# Shaping a nanobody against a Bacteroidota glyoxalase

The target is a glyoxalase from Bacteroidota: MIKGLFETHIEVSNMEEAIAFYSNILNLELAHIDHPRRIAFLWLTPAKKAMLGLWEKPSPIQKRHFAFQCDLEFIRDSAVSWLEKNDLKPYNFLNNGSAEPMVFAWMPAIAIYFDDPDGNSLEFISMLEGQGLPELGVINYVDWLKITETIQKPT

The starting nanobody, numbered sequentially along its chain, is: QVQLVESGGGLVQAGGSLKVSCAASGRTESLIFMAWFRQAPGKEREFVSGITKKGYQLYADSVKGRFTISRDNTKNTVSLQMDSLKPEDTAVYYCAAMDPSRGSLSAPPIYTYWGQGTQVTVSS

A model of the two together, with the target as the first chain:
Amino acid sequence: MIKGLFETHIEVSNMEEAIAFYSNILNLELAHIDHPRRIAFLWLTPAKKAMLGLWEKPSPIQKRHFAFQCDLEFIRDSAVSWLEKNDLKPYNFLNNGSAEPMVFAWMPAIAIYFDDPDGNSLEFISMLEGQGLPELGVINYVDWLKITETIQKPT
Amino acid sequence: QVQLVESGGGLVQAGGSLKVSCAASGRTESLIFMAWFRQAPGKEREFVSGITKKGYQLYADSVKGRFTISRDNTKNTVSLQMDSLKPEDTAVYYCAAMDPSRGSLSAPPIYTYWGQGTQVTVSS
């Protein structure tokens, strides 16, 4: 029985620079370097529950997407300013010129995006409490709160 | 292509009640969120209330507890029951709809379809 996603890889153009980004900026723990294959492995979660592999490839690399699970309070209150402080450019799913985190109402989850140095699409995501509302699509967090505050009865 | 037509506006005394309705026609099966906006003379158009196809409701703080939105998907109508009306509720009331839901539900630019409006006047 599958219990979860343990490992995935992304391509990076310079393994040493990518290690610095994912370890020093994103604070992931370097687990192992496979020097012959040029793969750096990092732990994603405490207690060694999942891994990210950084596989060095010649430019241009094939860009990938994945998401880091974060606390709601971080995404809601801090993630945008934290990303900007680290010279990263936050964007939301709608790519509407705002950095406002957006809610995928169907999960439900709040998320914000940014790119690594090679243009891989990264995401901070947190599940929200309550029933998913797939008909709402992608909305801002304030509207999510107001709608779920009144979810006592449909009409 | 969707058409929205409001009805039910009128003149009412403060403390009274009025119901406005919006009939949708055309390709209505994809309308996820329908809303009421209002615009008083010299003011910006403001969100009043909205409702999803499944009946989940959103209200502006200024009308919460006094206004009730409802939706009849078989008739493709959305209604706004307005109780305890105040002179400051005087405005043209517009029906609006979007497909799909995107961004801030209180923001007029995300709405694709608009009705022509119905006047509600509340006298003191």

Every structure and every effect on binding described here comes from computational prediction, and none has been measured.

## The CDR2 region and the start of CDR3

Q: Is the G55F mutation worth making in the binder?

A: Not for binding, as no change is expected. Gly55 in CDR2 only grazes the target's Thr155, and the phenylalanine version has no reliable pose to compare it with. The starting design remains the current lead.

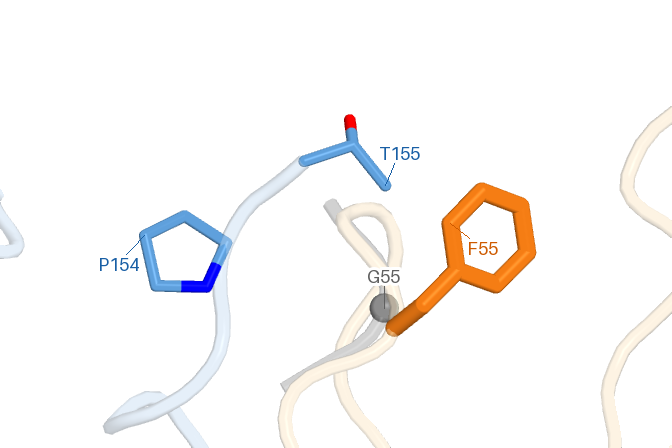
G55F is shown with the old side chain in gray, the new one in orange, and target residues Pro154 and Thr155 in blue. Throughout, dashed lines are the polar contacts of just the one model drawn; the text follows the consensus of the predictions, so the two can differ.

Q: Is the L58V candidate a better binder than the current lead?

A: No, it is predicted to be a poorer one. Leu58 in CDR2 rests against Lys146 and Ile147 on a target helix, whereas the valine candidate cannot be placed with confidence. Valine is shorter and branches closer to the backbone, so it may fit that surface less well. Leu58 stays.

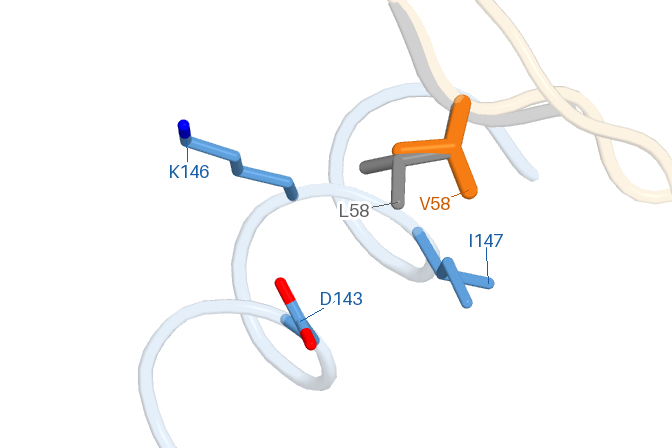
L58V is laid onto the earlier design's pose, beside target residues Asp143, Lys146 and Ile147.

Q: Should P100Q be considered a downgrade from the current lead?

A: No, it is a predicted upgrade. Neither proline nor glutamine at this CDR3 position makes steady contact with the target, and the binder's Gly103 loses a backbone hydrogen bond to the target's Asn140. The contacts do not explain the gain, although removing a proline can change how a loop bends. P100Q is carried forward.

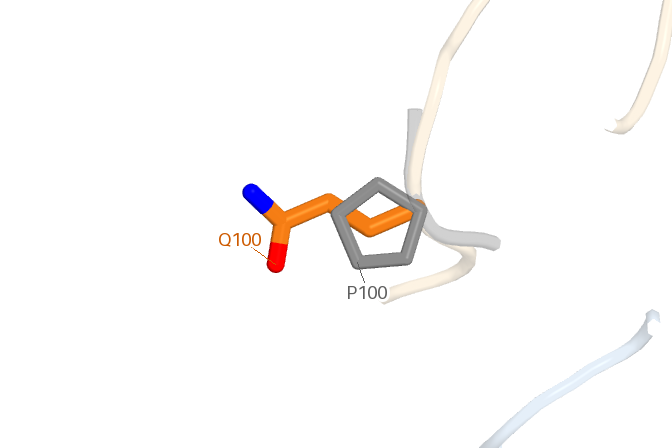
P100Q is shown with no target residue near enough to draw.

Q: After L58I, does the binder attach to the target better than before?

A: No, it is expected to attach less well. Leucine lies against the target's Lys146 and Ile147, while isoleucine leaves the pose uncertain. The two are equal in size and similarly hydrophobic, which suggests that the position of the branch matters. The current lead keeps Leu58.

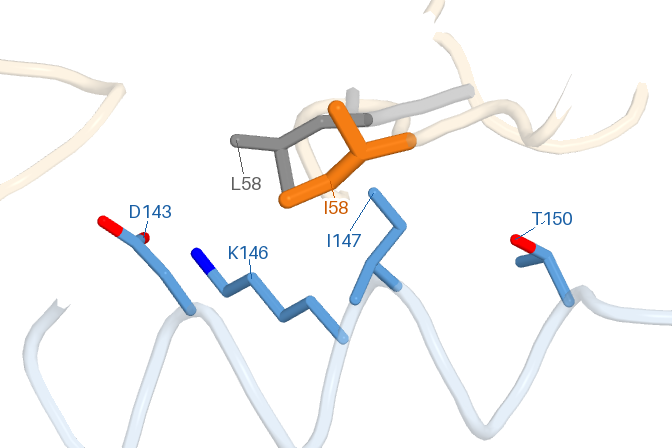
L58I appears with target residues Asp143, Lys146, Ile147 and Thr150.

## Around the target's Glu135

Q: Does I32S leave binding unchanged?

A: No, predicted binding goes up. Ile32 in CDR1 only brushes the target's Glu135, but serine nestles against that residue and hydrogen-bonds to its backbone. The binder's Tyr56 also gains contact with the target's Ile147. A small hydroxyl-bearing side chain probably suits this polar spot better than a branched hydrocarbon. I32S joins P100Q in the current lead.

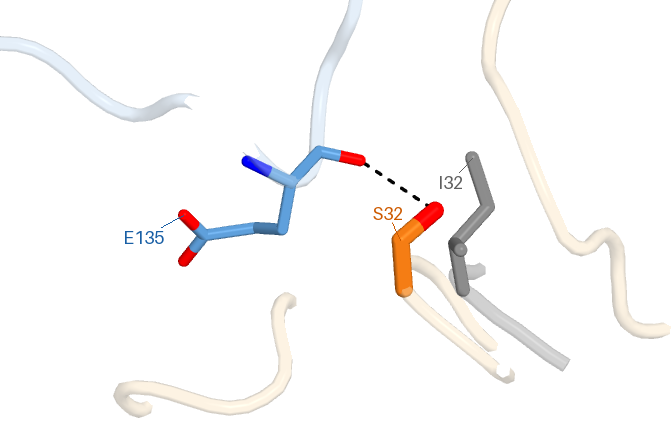
I32S is shown beside the target's Glu135.

Q: Would K53R be worth adding?

A: Not for binding, which is predicted to stay about the same. Lys53 in CDR2 has no steady partner on the target, and arginine, also positively charged, only just reaches the target's Glu135. The binder's Thr52 gains a hydrogen bond to that glutamate while its Tyr56 loses contact with the target's Ile147, changes that may offset each other. Lys53 stays.

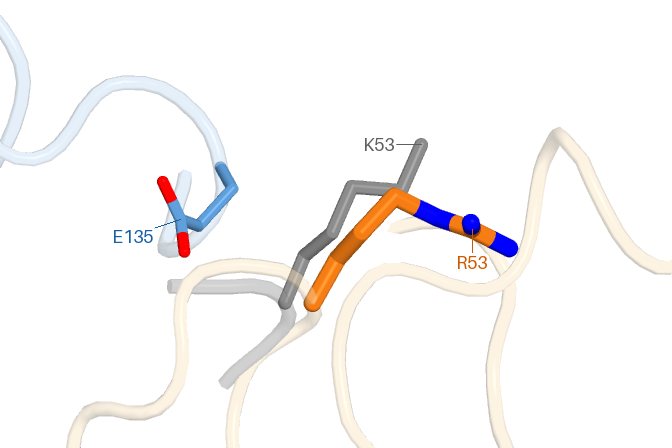
K53R is shown with the target's Glu135.

## CDR3 along the target loop

Q: Is the S101R version a better binder than the current lead?

A: No, it is predicted to be far poorer. Ser101 in CDR3 sits against the target's Leu136 and hydrogen-bonds to its backbone, while its own backbone pairs with that of the target's Val138. With arginine, no dependable pose emerges. The two chains run so close here that there is probably little room for a long side chain. The mutation is dropped.

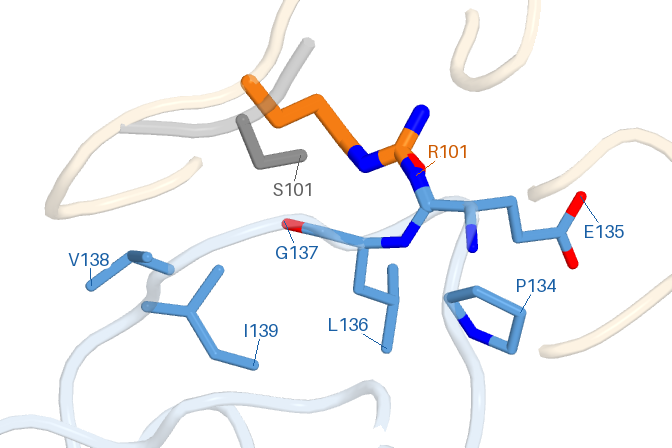
S101R appears alongside the target stretch from Pro134 to Ile139.

Q: Does the S106D candidate count as a downgrade?

A: Yes, a large one in the prediction. Ser106 in CDR3 makes glancing contact with the target's Asp143, and the aspartate candidate has no trustworthy placement. Repulsion between two negative charges is a plausible cause, though there is no firm structure to confirm it. Ser106 is kept.

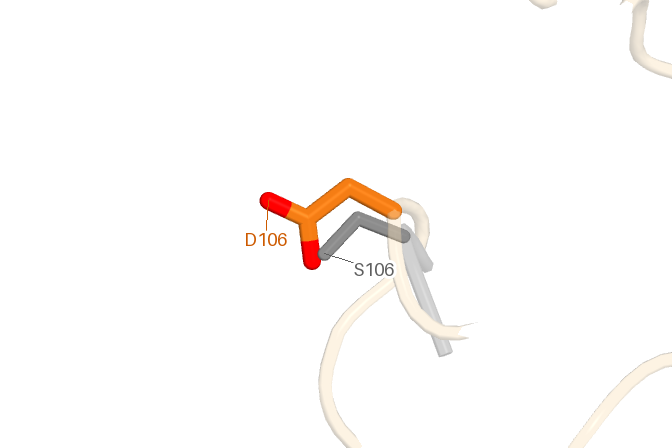
S106D is shown without target residues, as none lies close enough to draw.

Q: With S101P, does the binder attach better than before?

A: Yes, it is predicted to attach far better. Proline gives up serine's hydrogen bond to the target's Leu136, yet still lies against that residue and keeps the backbone pairing with the target's Val138. The binder also gains hydrogen bonds to the target's Glu135, one from Thr52 and a backbone bond from Lys54. Proline's compact ring may hold CDR3 in a fitting shape while offering nonpolar surface to the leucine. The current lead becomes I32S+P100Q+S101P.

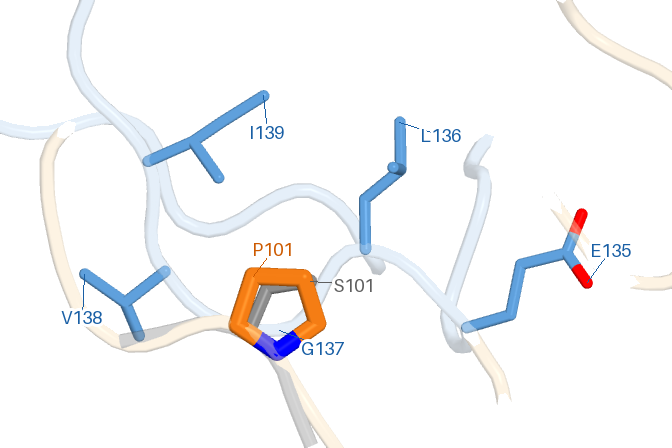
S101P is shown with target residues Glu135 through Ile139.

## The target surface from Ile139 to Ile147

Q: Is binding the same after L58N?

A: No, computed binding falls sharply. The binder's Leu58 leans on the target's Lys146 and Ile147, and asparagine yields no convincing pose. Although close to leucine in size, its polar amide is probably a poor partner for isoleucine and the hydrocarbon stem of lysine. Together with the valine and isoleucine results, this suggests a need for both hydrophobicity and leucine's shape. Leu58 stays.

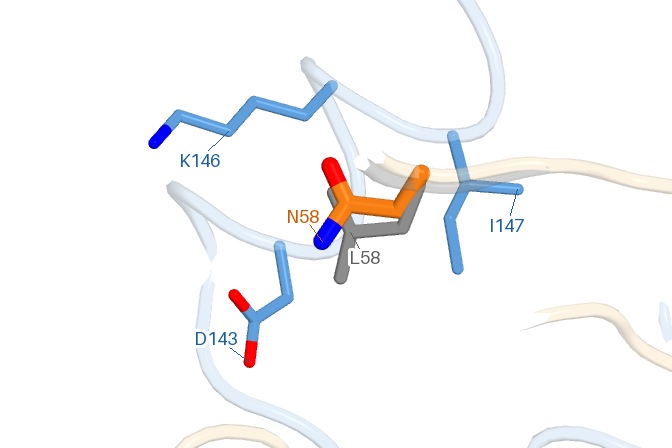
L58N is overlaid on the earlier design's pose, with target residues Asp143, Lys146 and Ile147.

Q: What about L105T for the binder: is it worth it?

A: Probably not, since binding is predicted to fall steeply. Leu105 in CDR3 fits against the target's Ile139 and Asp143 and makes a backbone hydrogen bond to the latter. The threonine candidate cannot be positioned reliably. Being shorter and more polar, threonine likely fails to cover the nonpolar surface that leucine does. Leu105 is retained.

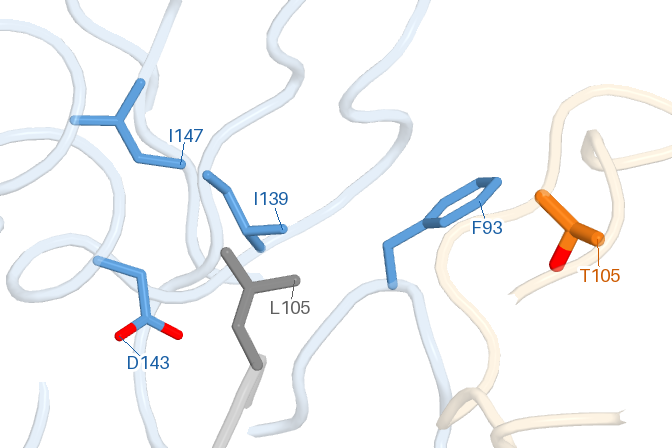
L105T is laid onto the earlier design's pose, among target residues Phe93, Ile139, Asp143 and Ile147.

## The target's Glu135 and Glu100

Q: Does K53R make a better binder now that the current lead carries Pro101?

A: No, the two are predicted to be on par. Lysine and arginine at binder position 53 each make a backbone hydrogen bond to the target's Glu135, so the swap preserves both charge and contact. It is not adopted.

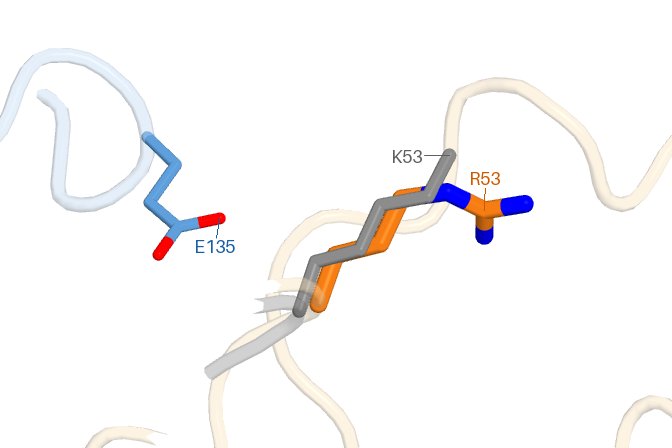
K53R is drawn next to the target's Glu135.

Q: Should we regard S104H as a downgrade from the current lead?

A: No, it is modelled as an upgrade. Ser104 in CDR3 only skims the target's Asn140 and Asp143. Histidine settles against the target's Glu100 and Asn140 and forms a hydrogen bond to that glutamate. Its ring appears to supply both the reach and the hydrogen-bond donor for an acidic partner that serine misses. S104H is added to the current lead.

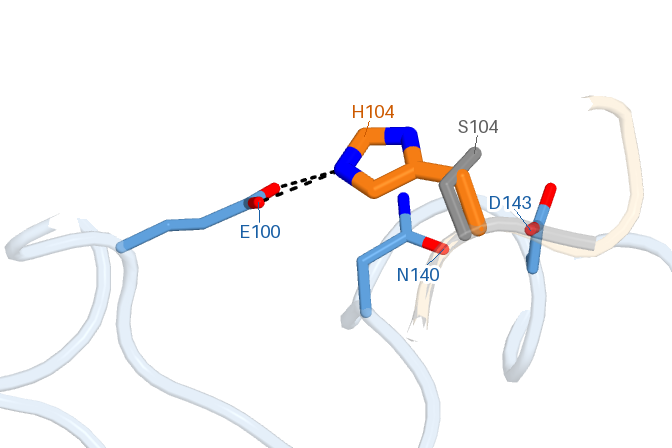
S104H is shown with target residues Glu100, Asn140 and Asp143.

## Across the CDR3 and CDR2 contacts

Q: Does the binder attach better after P101Y?

A: No, it is expected to attach much less well. The binder's Pro101 lies against the target's Leu136 and pairs backbones with the target's Val138, whereas tyrosine gives no credible pose. As with arginine, a bulky side chain probably crowds this spot, and any stiffening from proline is lost too. Pro101 stays.

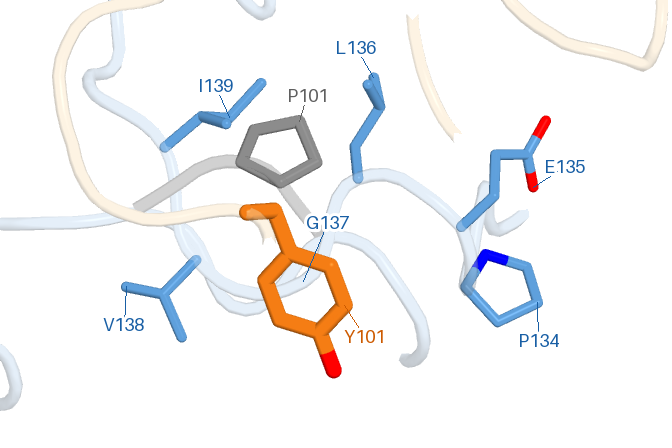
P101Y appears beside target residues Pro134 through Ile139.

Q: Does Q57L leave binding unchanged?

A: Yes, predicted binding is essentially unchanged. Gln57 in CDR2 has only faint contact with the target's Lys146 and Ile147, and leucine rests on the target's Thr150 instead. That new contact apparently adds too little to matter, so Gln57 is kept.

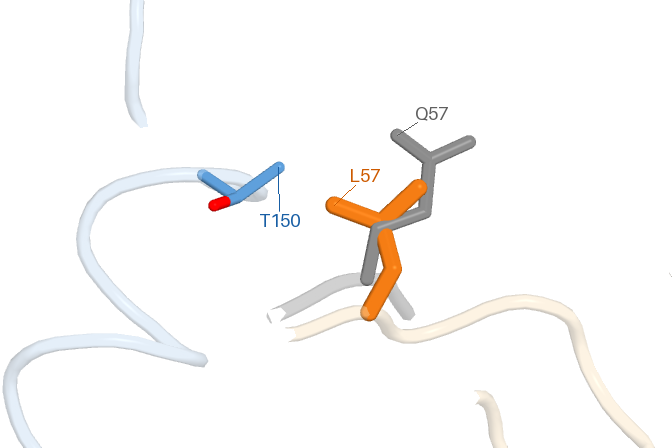
Q57L is shown with the target's Thr150.

Q: With His104 in the binder, is K53R worth making?

A: Not for binding, where again no change is expected. Here Lys53 only grazes the target's Glu135, while arginine makes a backbone hydrogen bond to it. Lysine makes the same bond in an earlier design, so the difference may reflect a small shift in pose more than anything special about arginine. The current lead stands.

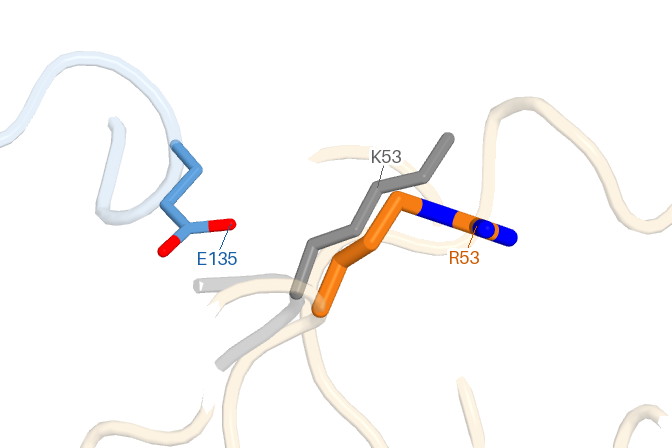
K53R appears together with the target's Glu135.

## What this target wants from a binder

The best design overall is I32S+P100Q+S101P+S104H. It is predicted to bind far better than the starting nanobody, and its interface is modelled with confidence.

Its sequence is: QVQLVESGGGLVQAGGSLKVSCAASGRTESLSFMAWFRQAPGKEREFVSGITKKGYQLYADSVKGRFTISRDNTKNTVSLQMDSLKPEDTAVYYCAAMDQPRGHLSAPPIYTYWGQGTQVTVSS

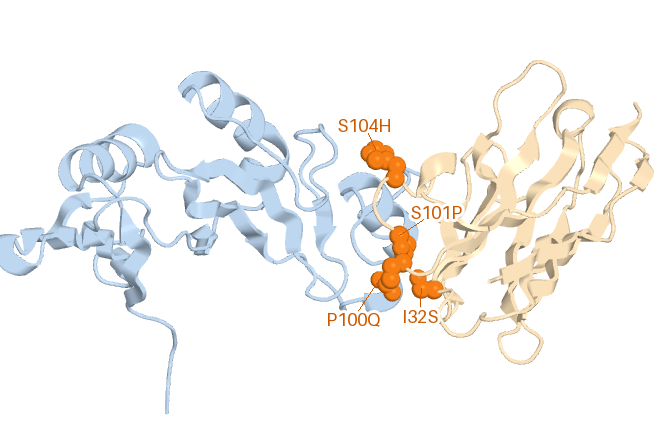
The whole final complex is shown with the target in pale blue, the binder in pale orange, and the side chains that differ from the start as orange spheres.

The predictions favor a binder whose CDR3 follows the target loop closely, with Pro101 and Gly103 pairing backbones with the target's Val138. Position 101 does best with compact, rigid proline against the target's Leu136. Position 104 benefits from histidine, which can hydrogen-bond to the target's Glu100. Glutamine is preferred to proline at binder position 100, and in the final model it hydrogen-bonds to the backbone of the target's Gly137, although that bond is not seen when the mutation first appears.

Around the target's Glu135, the predictions favor a small polar serine at binder position 32, accompanied by hydrogen bonds from Thr52 and Lys54. Two binder leucines appear to provide nonpolar anchors: Leu58 on the target's Lys146 and Ile147, and Leu105 on its Ile139 and Asp143. The binder's Phe33, Tyr56 and Arg102 add further contact, but no candidate tests them.

The changes to avoid, according to the predictions, are bulky side chains at binder position 101, valine, isoleucine or asparagine at 58, a short polar threonine at 105, and aspartate at 106 near the target's Asp143. K53R, G55F and Q57L bring no expected gain.